# Designing an antibody against an Enterococcus plasmid replication protein

The target is a plasmid replication protein from Enterococcus, or possibly one domain of it: MTTDRQPKEMLTVKELAEFFGISRQAMRKHVDNLEPTYLAKNSQGYKTVLWSGVVHLADKLGRPELLEAFEIPDTASYDSIETKLFAQLQQKDAQIEQLQSLLAQQQKLLDQQQQLTLQANKQILLLTPQERLSDDLNK

The starting binder is an antibody Fv with heavy and light variable domains: VH: EVQLQESGPSLVKPSQTLSLTCSVTGDSRRYQRWNWIRKFPGNKLEYMGYILDNIVIEYNPSLKSRISITRDTSKNQYYLQLNSVTTEDTATYYCARMNRFTDDNYWGQGTTLTVSS VL: DVLMTQTPLSLPVSLGDQASISCRSSQSVLGAYGENQLEWYLQKPGQSPKLLIYKNSERASGVPDRFSGSGSGTDFTLKISRVEAEDLGVYYCFQRLHDPFTFGAGTKLELK

Modelled complex:
């Protein structure tokens, strides 16, 4: 096969360790030192490293030859990765806003429940023995 | 044979932006680090930053607020911009391709920039 | 930043002398695969820097065997067994493990 390999959008720490031939613990240390621009999460929520991060690591670890079989992503492909990152951030921001809204709604419902409880307690006090006792003494 | 050549102005006024071009000819390998280095009067060398084929860009923190390195793969050129220059930016500027772990090491001839009124 | 200290800064020699240049780093430059990320460059008058030694001990292609690098960790030495006229110029050590990469101040090898 004469065609070059296509780069993966992102790799997990396990995949990176296998690719670079080092332990997962050693690779996790390197990944933990990466700037956030190189990081993402896959659909299962696992921490991953974008292809730009793989390229950065290969350079830093002295293994650029590992990438020689891979195509250079074109600008449109690289822009697509940035667009996916921004979409992930927007999704997380929307989730945070939704959670904050739900918390505000729960607080409002708790306030309404407290008001109903206060009204119920007022009804109980209106039927207190003190009112019946007062009638008995008036006698 | 890989050859690099810097081009750009030899004189720039303070506060202006320096723009340099590195033109690359010859066989070109993928995933290579394309570097800018400068030499000050008095022979001090400073590593300015690099670009890895439009994928990774890293700058010396001392220059990070002012520097931009870009690449045009279709023209096989990469570029240095340095904003808000002062006389302290007077230097000979080199572009270079380097590999950390092999002897793959090519430098341009250098271009001398003077920053003066 | 990792400080690279070269000594001497000026080294006058006669042709045929042995020359020795020291480079000390403020931090270890030993890389993840056990290699020293230390390079030596020579810049001759009117020329760009040229790689002589990489990984502290490996001569670049075309570099005569009279050049050798030794040391490890933080202390490194470049030796020239018999200085020739073509060896004159400024020698730099360069570390490429810690960002930002840094050069030594240079050692000028010149005739007495």

Residues are numbered sequentially along each chain, not by an antibody scheme. All structures and binding outcomes here are computed, not measured.

The site centres on a target helix carrying W51, V55, H56, D59 and K60, and on the stretch from L67 to P73 beyond it. The heavy chain makes most of the starting contacts, while the light chain reaches target F20, I22 and R63. Each trial alters the running best, initially the starting design, and is compared with it.

## The heavy chain along the central helix

Heavy-chain Y31 lies against target V55, L67, F70, E71 and I72, and hydrogen-bonds to W51 and the E71 backbone. Does Y31V bring about stronger predicted binding? No, it weakens, and the tyrosine stays. The variant has no reliable pose. Valine is probably too short to cover this hydrophobic patch, and its side chain cannot form hydrogen bonds.

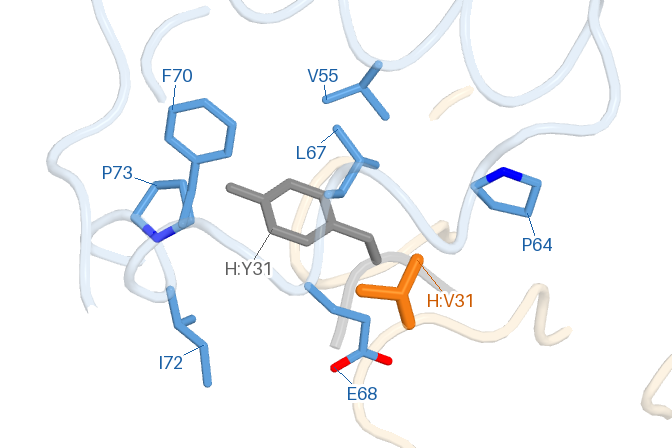
Heavy-chain Y31V near target V55, L67, F70 and I72, with the old side chain gray, the new one orange and target residues blue. The close-ups each come from a single predicted structure, whose polar contacts are dashed; only those that persist from model to model count as bonds in the text.

Heavy-chain R100 rests on target K60 and hydrogen-bonds to the backbone of D59 and K60. Is the R100H variant expected to bind worse? No, better, and it becomes the running best. Histidine touches target G62, and the backbone of light-chain L97 gains a hydrogen bond to target K60. Removing a positive charge beside that lysine may be what helps.

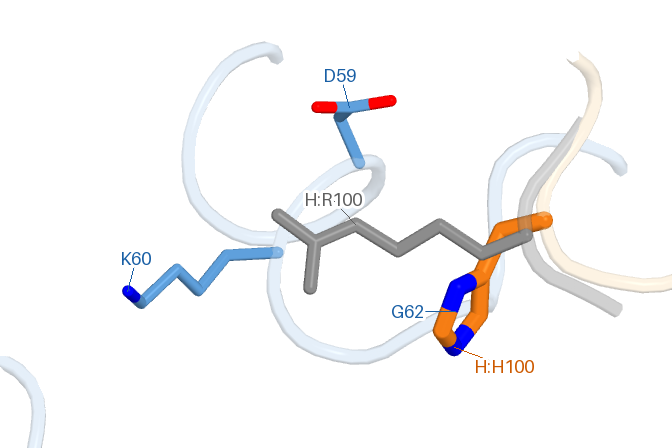
Heavy-chain R100H beside target D59, K60 and G62.

Heavy-chain R30 forms a salt bridge with target D4, touches I72 and bonds to the E68 and F70 backbone. Heavy-chain E58 meets target Y38 and H56, near the like-charged E35, and light-chain D99 pairs with target K60. What's the verdict on heavy-chain R30P/E58S with light-chain D99G? Unfavourable: predicted binding is far weaker, and all three are dropped. No convincing pose emerges. Losing both salt bridges could explain this, but the individual effects cannot be separated.

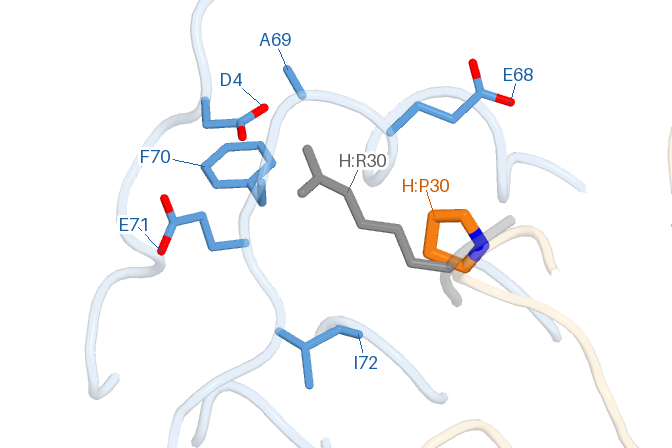
Heavy-chain R30P, laid onto the earlier pose, near target D4, E68, F70 and I72.

Heavy-chain D53 sits against target I72. Does D53Q strengthen the modelled binding? No, it weakens, so aspartate remains. Glutamine still touches target I72, but heavy-chain R29 loses its salt bridge to target E68, and heavy-chain Y31 stops packing against target E71 and I72. In this setting, the longer side chain seems to unsettle the neighbouring loop.

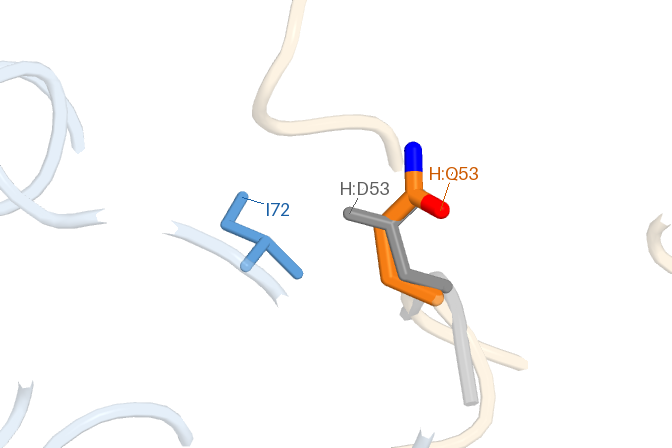
Heavy-chain D53Q next to target I72.

Heavy-chain I55 contacts target S52, V55, I72 and P73. Heavy-chain V56 contacts target Y38, S52, V55 and H56, and heavy-chain F101 covers target L61 and G62. Is heavy-chain I55L/V56S/F101N predicted to bind worse? Yes, far worse, and it is set aside. Its placement on the target is uncertain. Two hydrophobic side chains turn polar and a third changes shape, which plausibly costs packing, though no one substitution can be blamed.

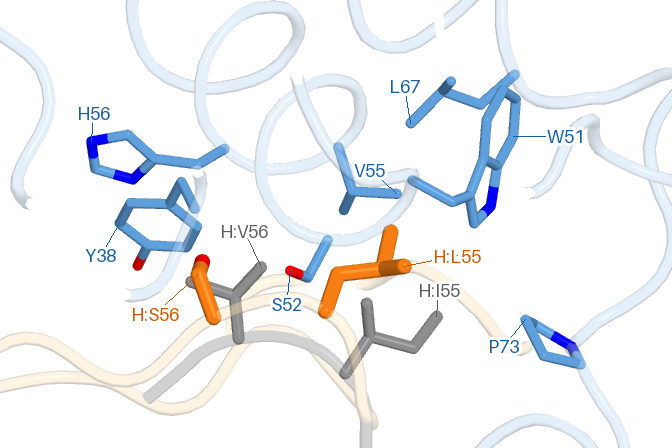
Heavy-chain I55L/V56S, laid onto the earlier pose, near target Y38, S52, V55, H56 and P73.

## From target D59 to the light-chain edge

Heavy-chain Y50 hydrogen-bonds to target H56, heavy-chain H100 touches target G62, and light-chain A32 only grazes target H30 and L61. How does heavy-chain Y50F/H100Y with light-chain A32F fare? Favourably: predicted binding improves, and all three are carried forward.

Heavy-chain F50 gives up the hydrogen bond and just brushes target D59. Heavy-chain Y100 lies against target D59 and K60, bonding to the lysine, while light-chain F32 reaches target A26, K29 and H30. Contacts shift elsewhere too: heavy-chain R29 loses its salt bridge, and light-chain Y33 its bond to the target F20 backbone. The added aromatic surface may outweigh these losses, but the credit belongs to the group.

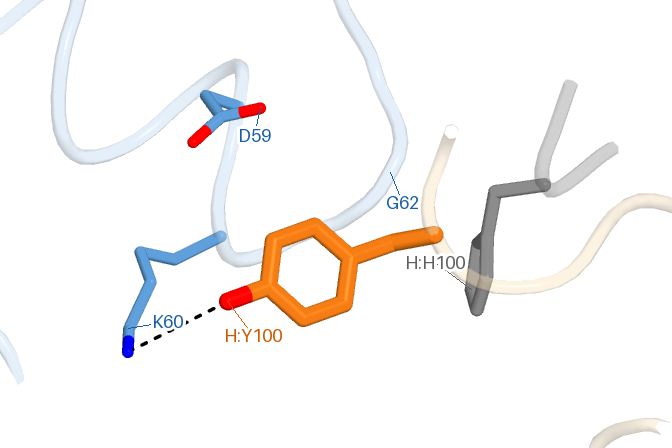
Heavy-chain H100Y beside target D59, K60 and G62.

Heavy-chain L52 packs against target V55 and D59. Does L52I lead to stronger computed binding? Yes, and it joins the running best. Isoleucine touches the same residues, but the pose shifts, and heavy-chain R30 and Y31 lose hydrogen bonds to the target. Branching closer to the backbone may suit this helix, although the contacts do not explain the gain.

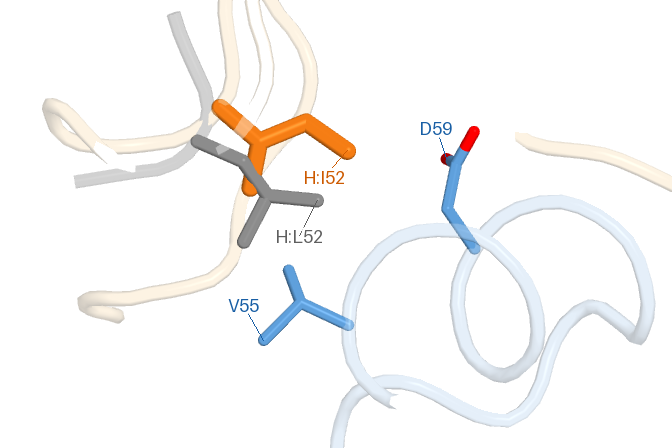
Heavy-chain L52I against target V55 and D59.

Light-chain Y33 now makes only glancing contact with target I22, H30 and L61. Is the Y33F variant expected to bind worse? Yes, so tyrosine is kept. Phenylalanine actually settles more closely against those residues and adds target A26. The hydroxyl may be useful at this edge, but the contacts offer no clear reason.

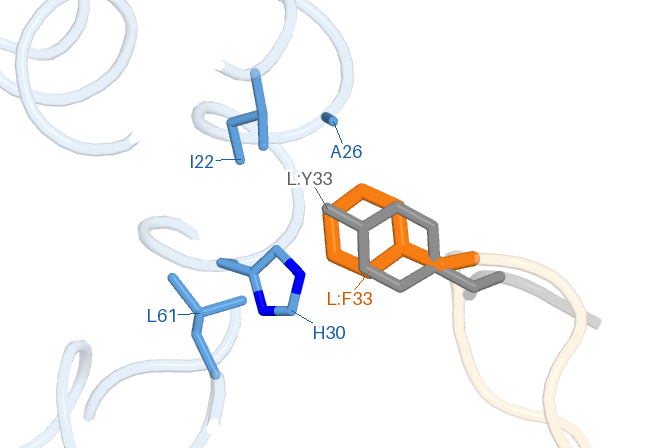
Light-chain Y33F among target I22, A26, H30 and L61.

Light-chain F32 currently rests on target A26 and K29. What's the verdict on F32L? Neutral: predicted binding is about the same, and phenylalanine stays. Leucine contacts target K29 and H30, and light-chain Y33 gains a hydrogen bond to target H30. A sizeable hydrophobic side chain apparently serves here with or without a ring.

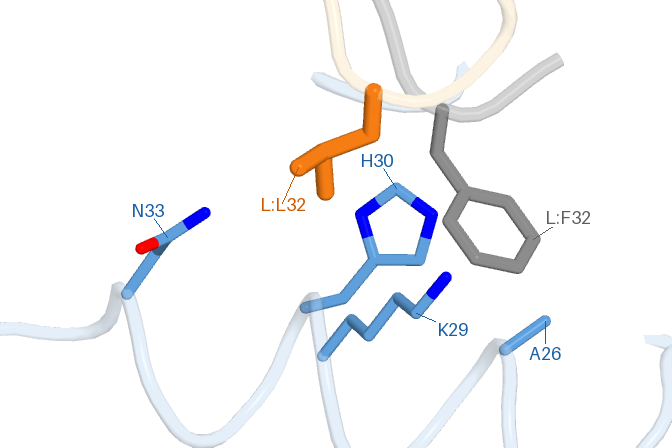
Light-chain F32L near target A26, K29 and H30.

Heavy-chain R33 forms a salt bridge with target D59, heavy-chain F101 touches target L61, and light-chain F32 lies on target A26 and K29. Does heavy-chain R33D/F101D with light-chain F32N strengthen predicted binding? No, it becomes far weaker, and none is retained.

The antibody takes a different pose. Heavy-chain D33 pairs with target K29, heavy-chain D101 skims target Q25 and R28, and light-chain N32 bonds to the target backbone around D32. Charge repulsion at target D59 and lost hydrophobic packing could both disfavour the previous arrangement.

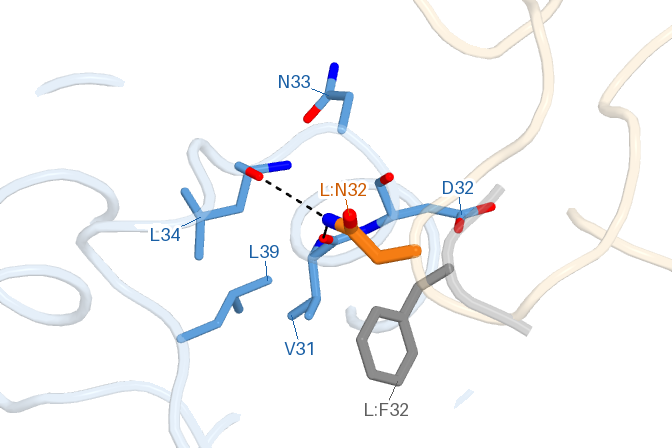
Light-chain F32N near target V31, D32, L34 and L39, with the old binder laid onto the new pose.

## The first and second heavy-chain loops

Heavy-chain D53 has no consistent target contact in the running best. On this background, is D53Q expected to bind worse? No, better, and this time it is adopted. Glutamine reaches target I72 as the pose shifts. Heavy-chain R29 gains contact with target P64, and heavy-chain R30 gains a salt bridge to target D4 and a backbone hydrogen bond to E68. The intervening substitutions, perhaps the adjacent heavy-chain L52I, seem to have changed what fits here.

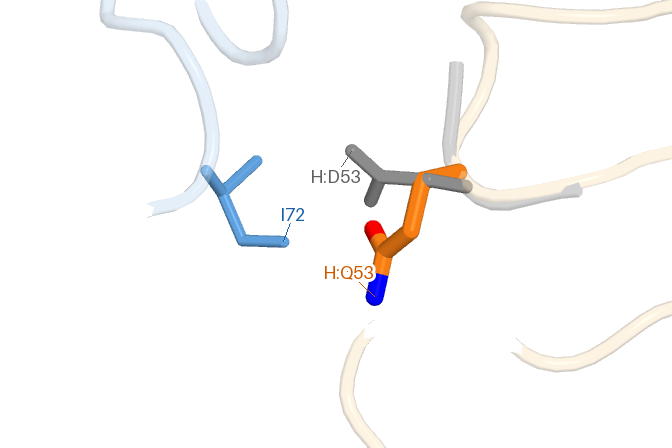
Heavy-chain D53Q next to target I72, with the old binder laid onto the new pose.

Heavy-chain R33 both packs against target D59 and pairs with its charge. What comes of R33H? An unfavourable result: modelled binding is far weaker, so arginine stays. Histidine still touches and hydrogen-bonds to target D59, but the salt bridge disappears, along with contacts from heavy-chain R29 and R30 to target P64 and E68. A short, mostly neutral side chain appears to be a poor replacement for a long, positive one.

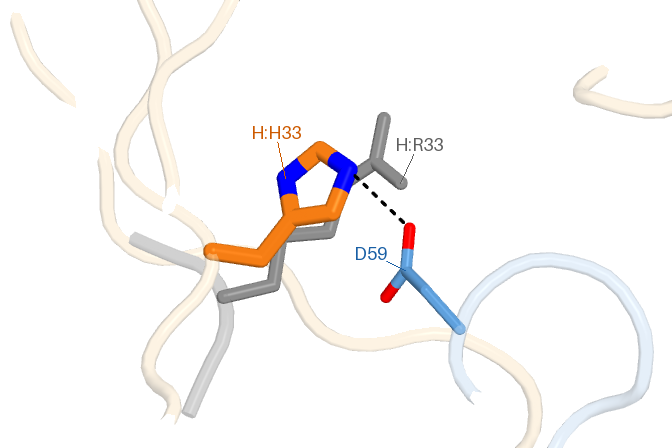
Heavy-chain R33H facing target D59.

Heavy-chain V56 nestles among target Y38, S52, V55 and H56. Does V56L produce stronger predicted binding? No, far weaker, and valine is retained. Leucine keeps these contacts except S52, and heavy-chain R29 now touches target E68. Such small differences hardly explain so large a drop, but the space may fit valine's compact shape closely.

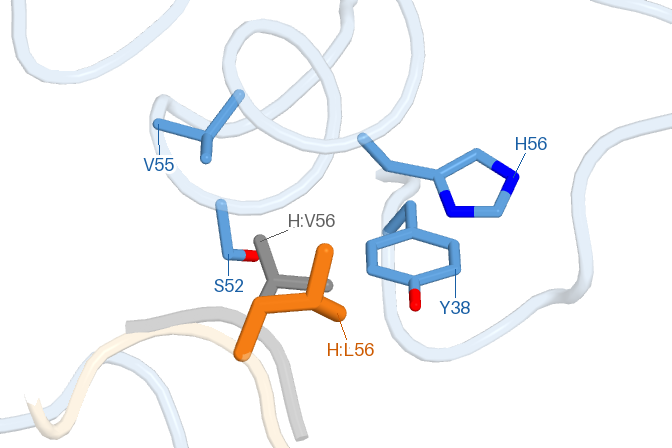
Heavy-chain V56L among target Y38, S52, V55 and H56.

Heavy-chain Y31 covers target V55, L67, F70 and I72, with hydrogen bonds to W51 and the E71 backbone. Is Y31M predicted to bind worse? Yes, and it is discarded. Methionine keeps only target L67 and I72, the pose shifts, and heavy-chain R29, R30 and I55 lose contacts. Taken with the valine trial, this suggests that the patch needs tyrosine's broad ring, its hydrogen bonding, or both.

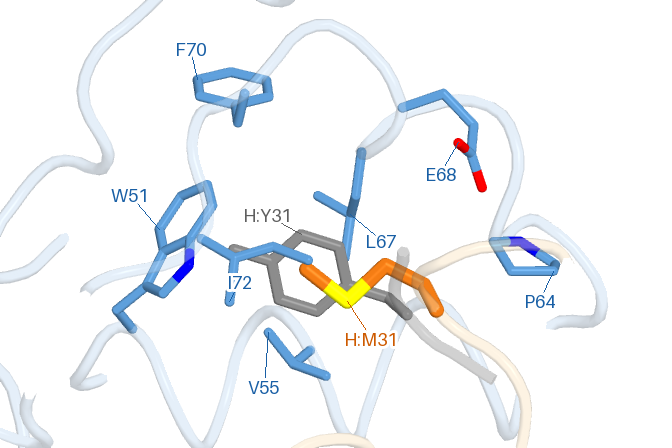
Heavy-chain Y31M near target W51, V55, L67, F70 and I72.

Heavy-chain R29 leans on target P64. What's the verdict on R29S? Neutral: computed binding is essentially unchanged, and the running best stands. Serine barely reaches target E68, while heavy-chain Y100 regains a hydrogen bond to target K60. With no salt bridge left to lose, this arginine probably contributes little.

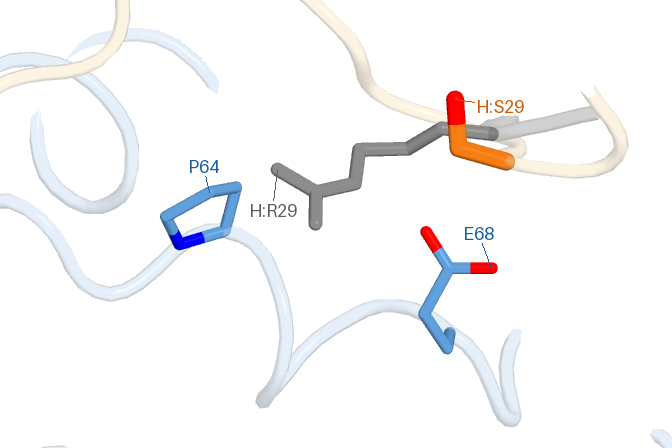
Heavy-chain R29S near target P64 and E68.

## What this target wants

The best design overall carries heavy-chain Y50F/L52I/D53Q/R100Y and light-chain A32F. It is predicted to bind far better than the starting design, with a confidently modelled interface.

Its sequence is: VH: EVQLQESGPSLVKPSQTLSLTCSVTGDSRRYQRWNWIRKFPGNKLEYMGFIIQNIVIEYNPSLKSRISITRDTSKNQYYLQLNSVTTEDTATYYCARMNYFTDDNYWGQGTTLTVSS VL: DVLMTQTPLSLPVSLGDQASISCRSSQSVLGFYGENQLEWYLQKPGQSPKLLIYKNSERASGVPDRFSGSGSGTDFTLKISRVEAEDLGVYYCFQRLHDPFTFGAGTKLELK

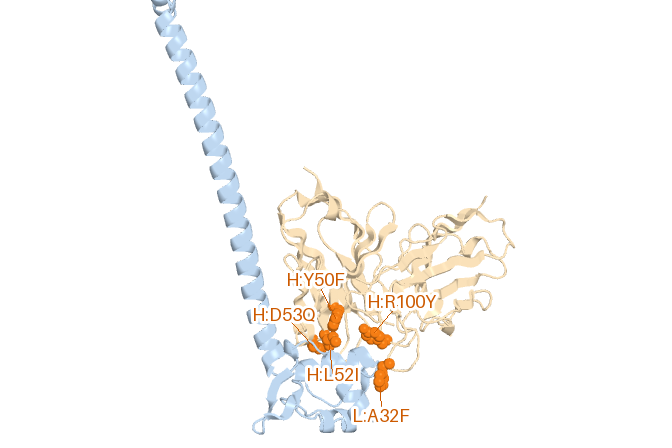
The final complex, with the target pale blue, the binder pale orange and side chains that differ from the start as orange spheres.

The predictions favour three heavy-chain anchors: tyrosine at 31 for the hydrophobic patch around target L67 and I72, positively charged arginine at 33 for target D59, and compact valine at 56 between target Y38 and H56. Around them, they favour heavy-chain isoleucine at 52, an uncharged ring at 100 beside target K60, and glutamine at 53, though only with the other substitutions present.

On the light chain, position 32 accepts phenylalanine or leucine, and 33 prefers tyrosine to phenylalanine. Heavy-chain 29 tolerates serine. The salt bridges from heavy-chain R30 and light-chain D99, and the packing of heavy-chain I55 and F101, look worth preserving, although they were tested only in groups.

The predictions argue against trading the tyrosine anchor for an aliphatic residue, removing the positive charge opposite target D59, enlarging heavy-chain V56, or making several hydrophobic contacts polar at once.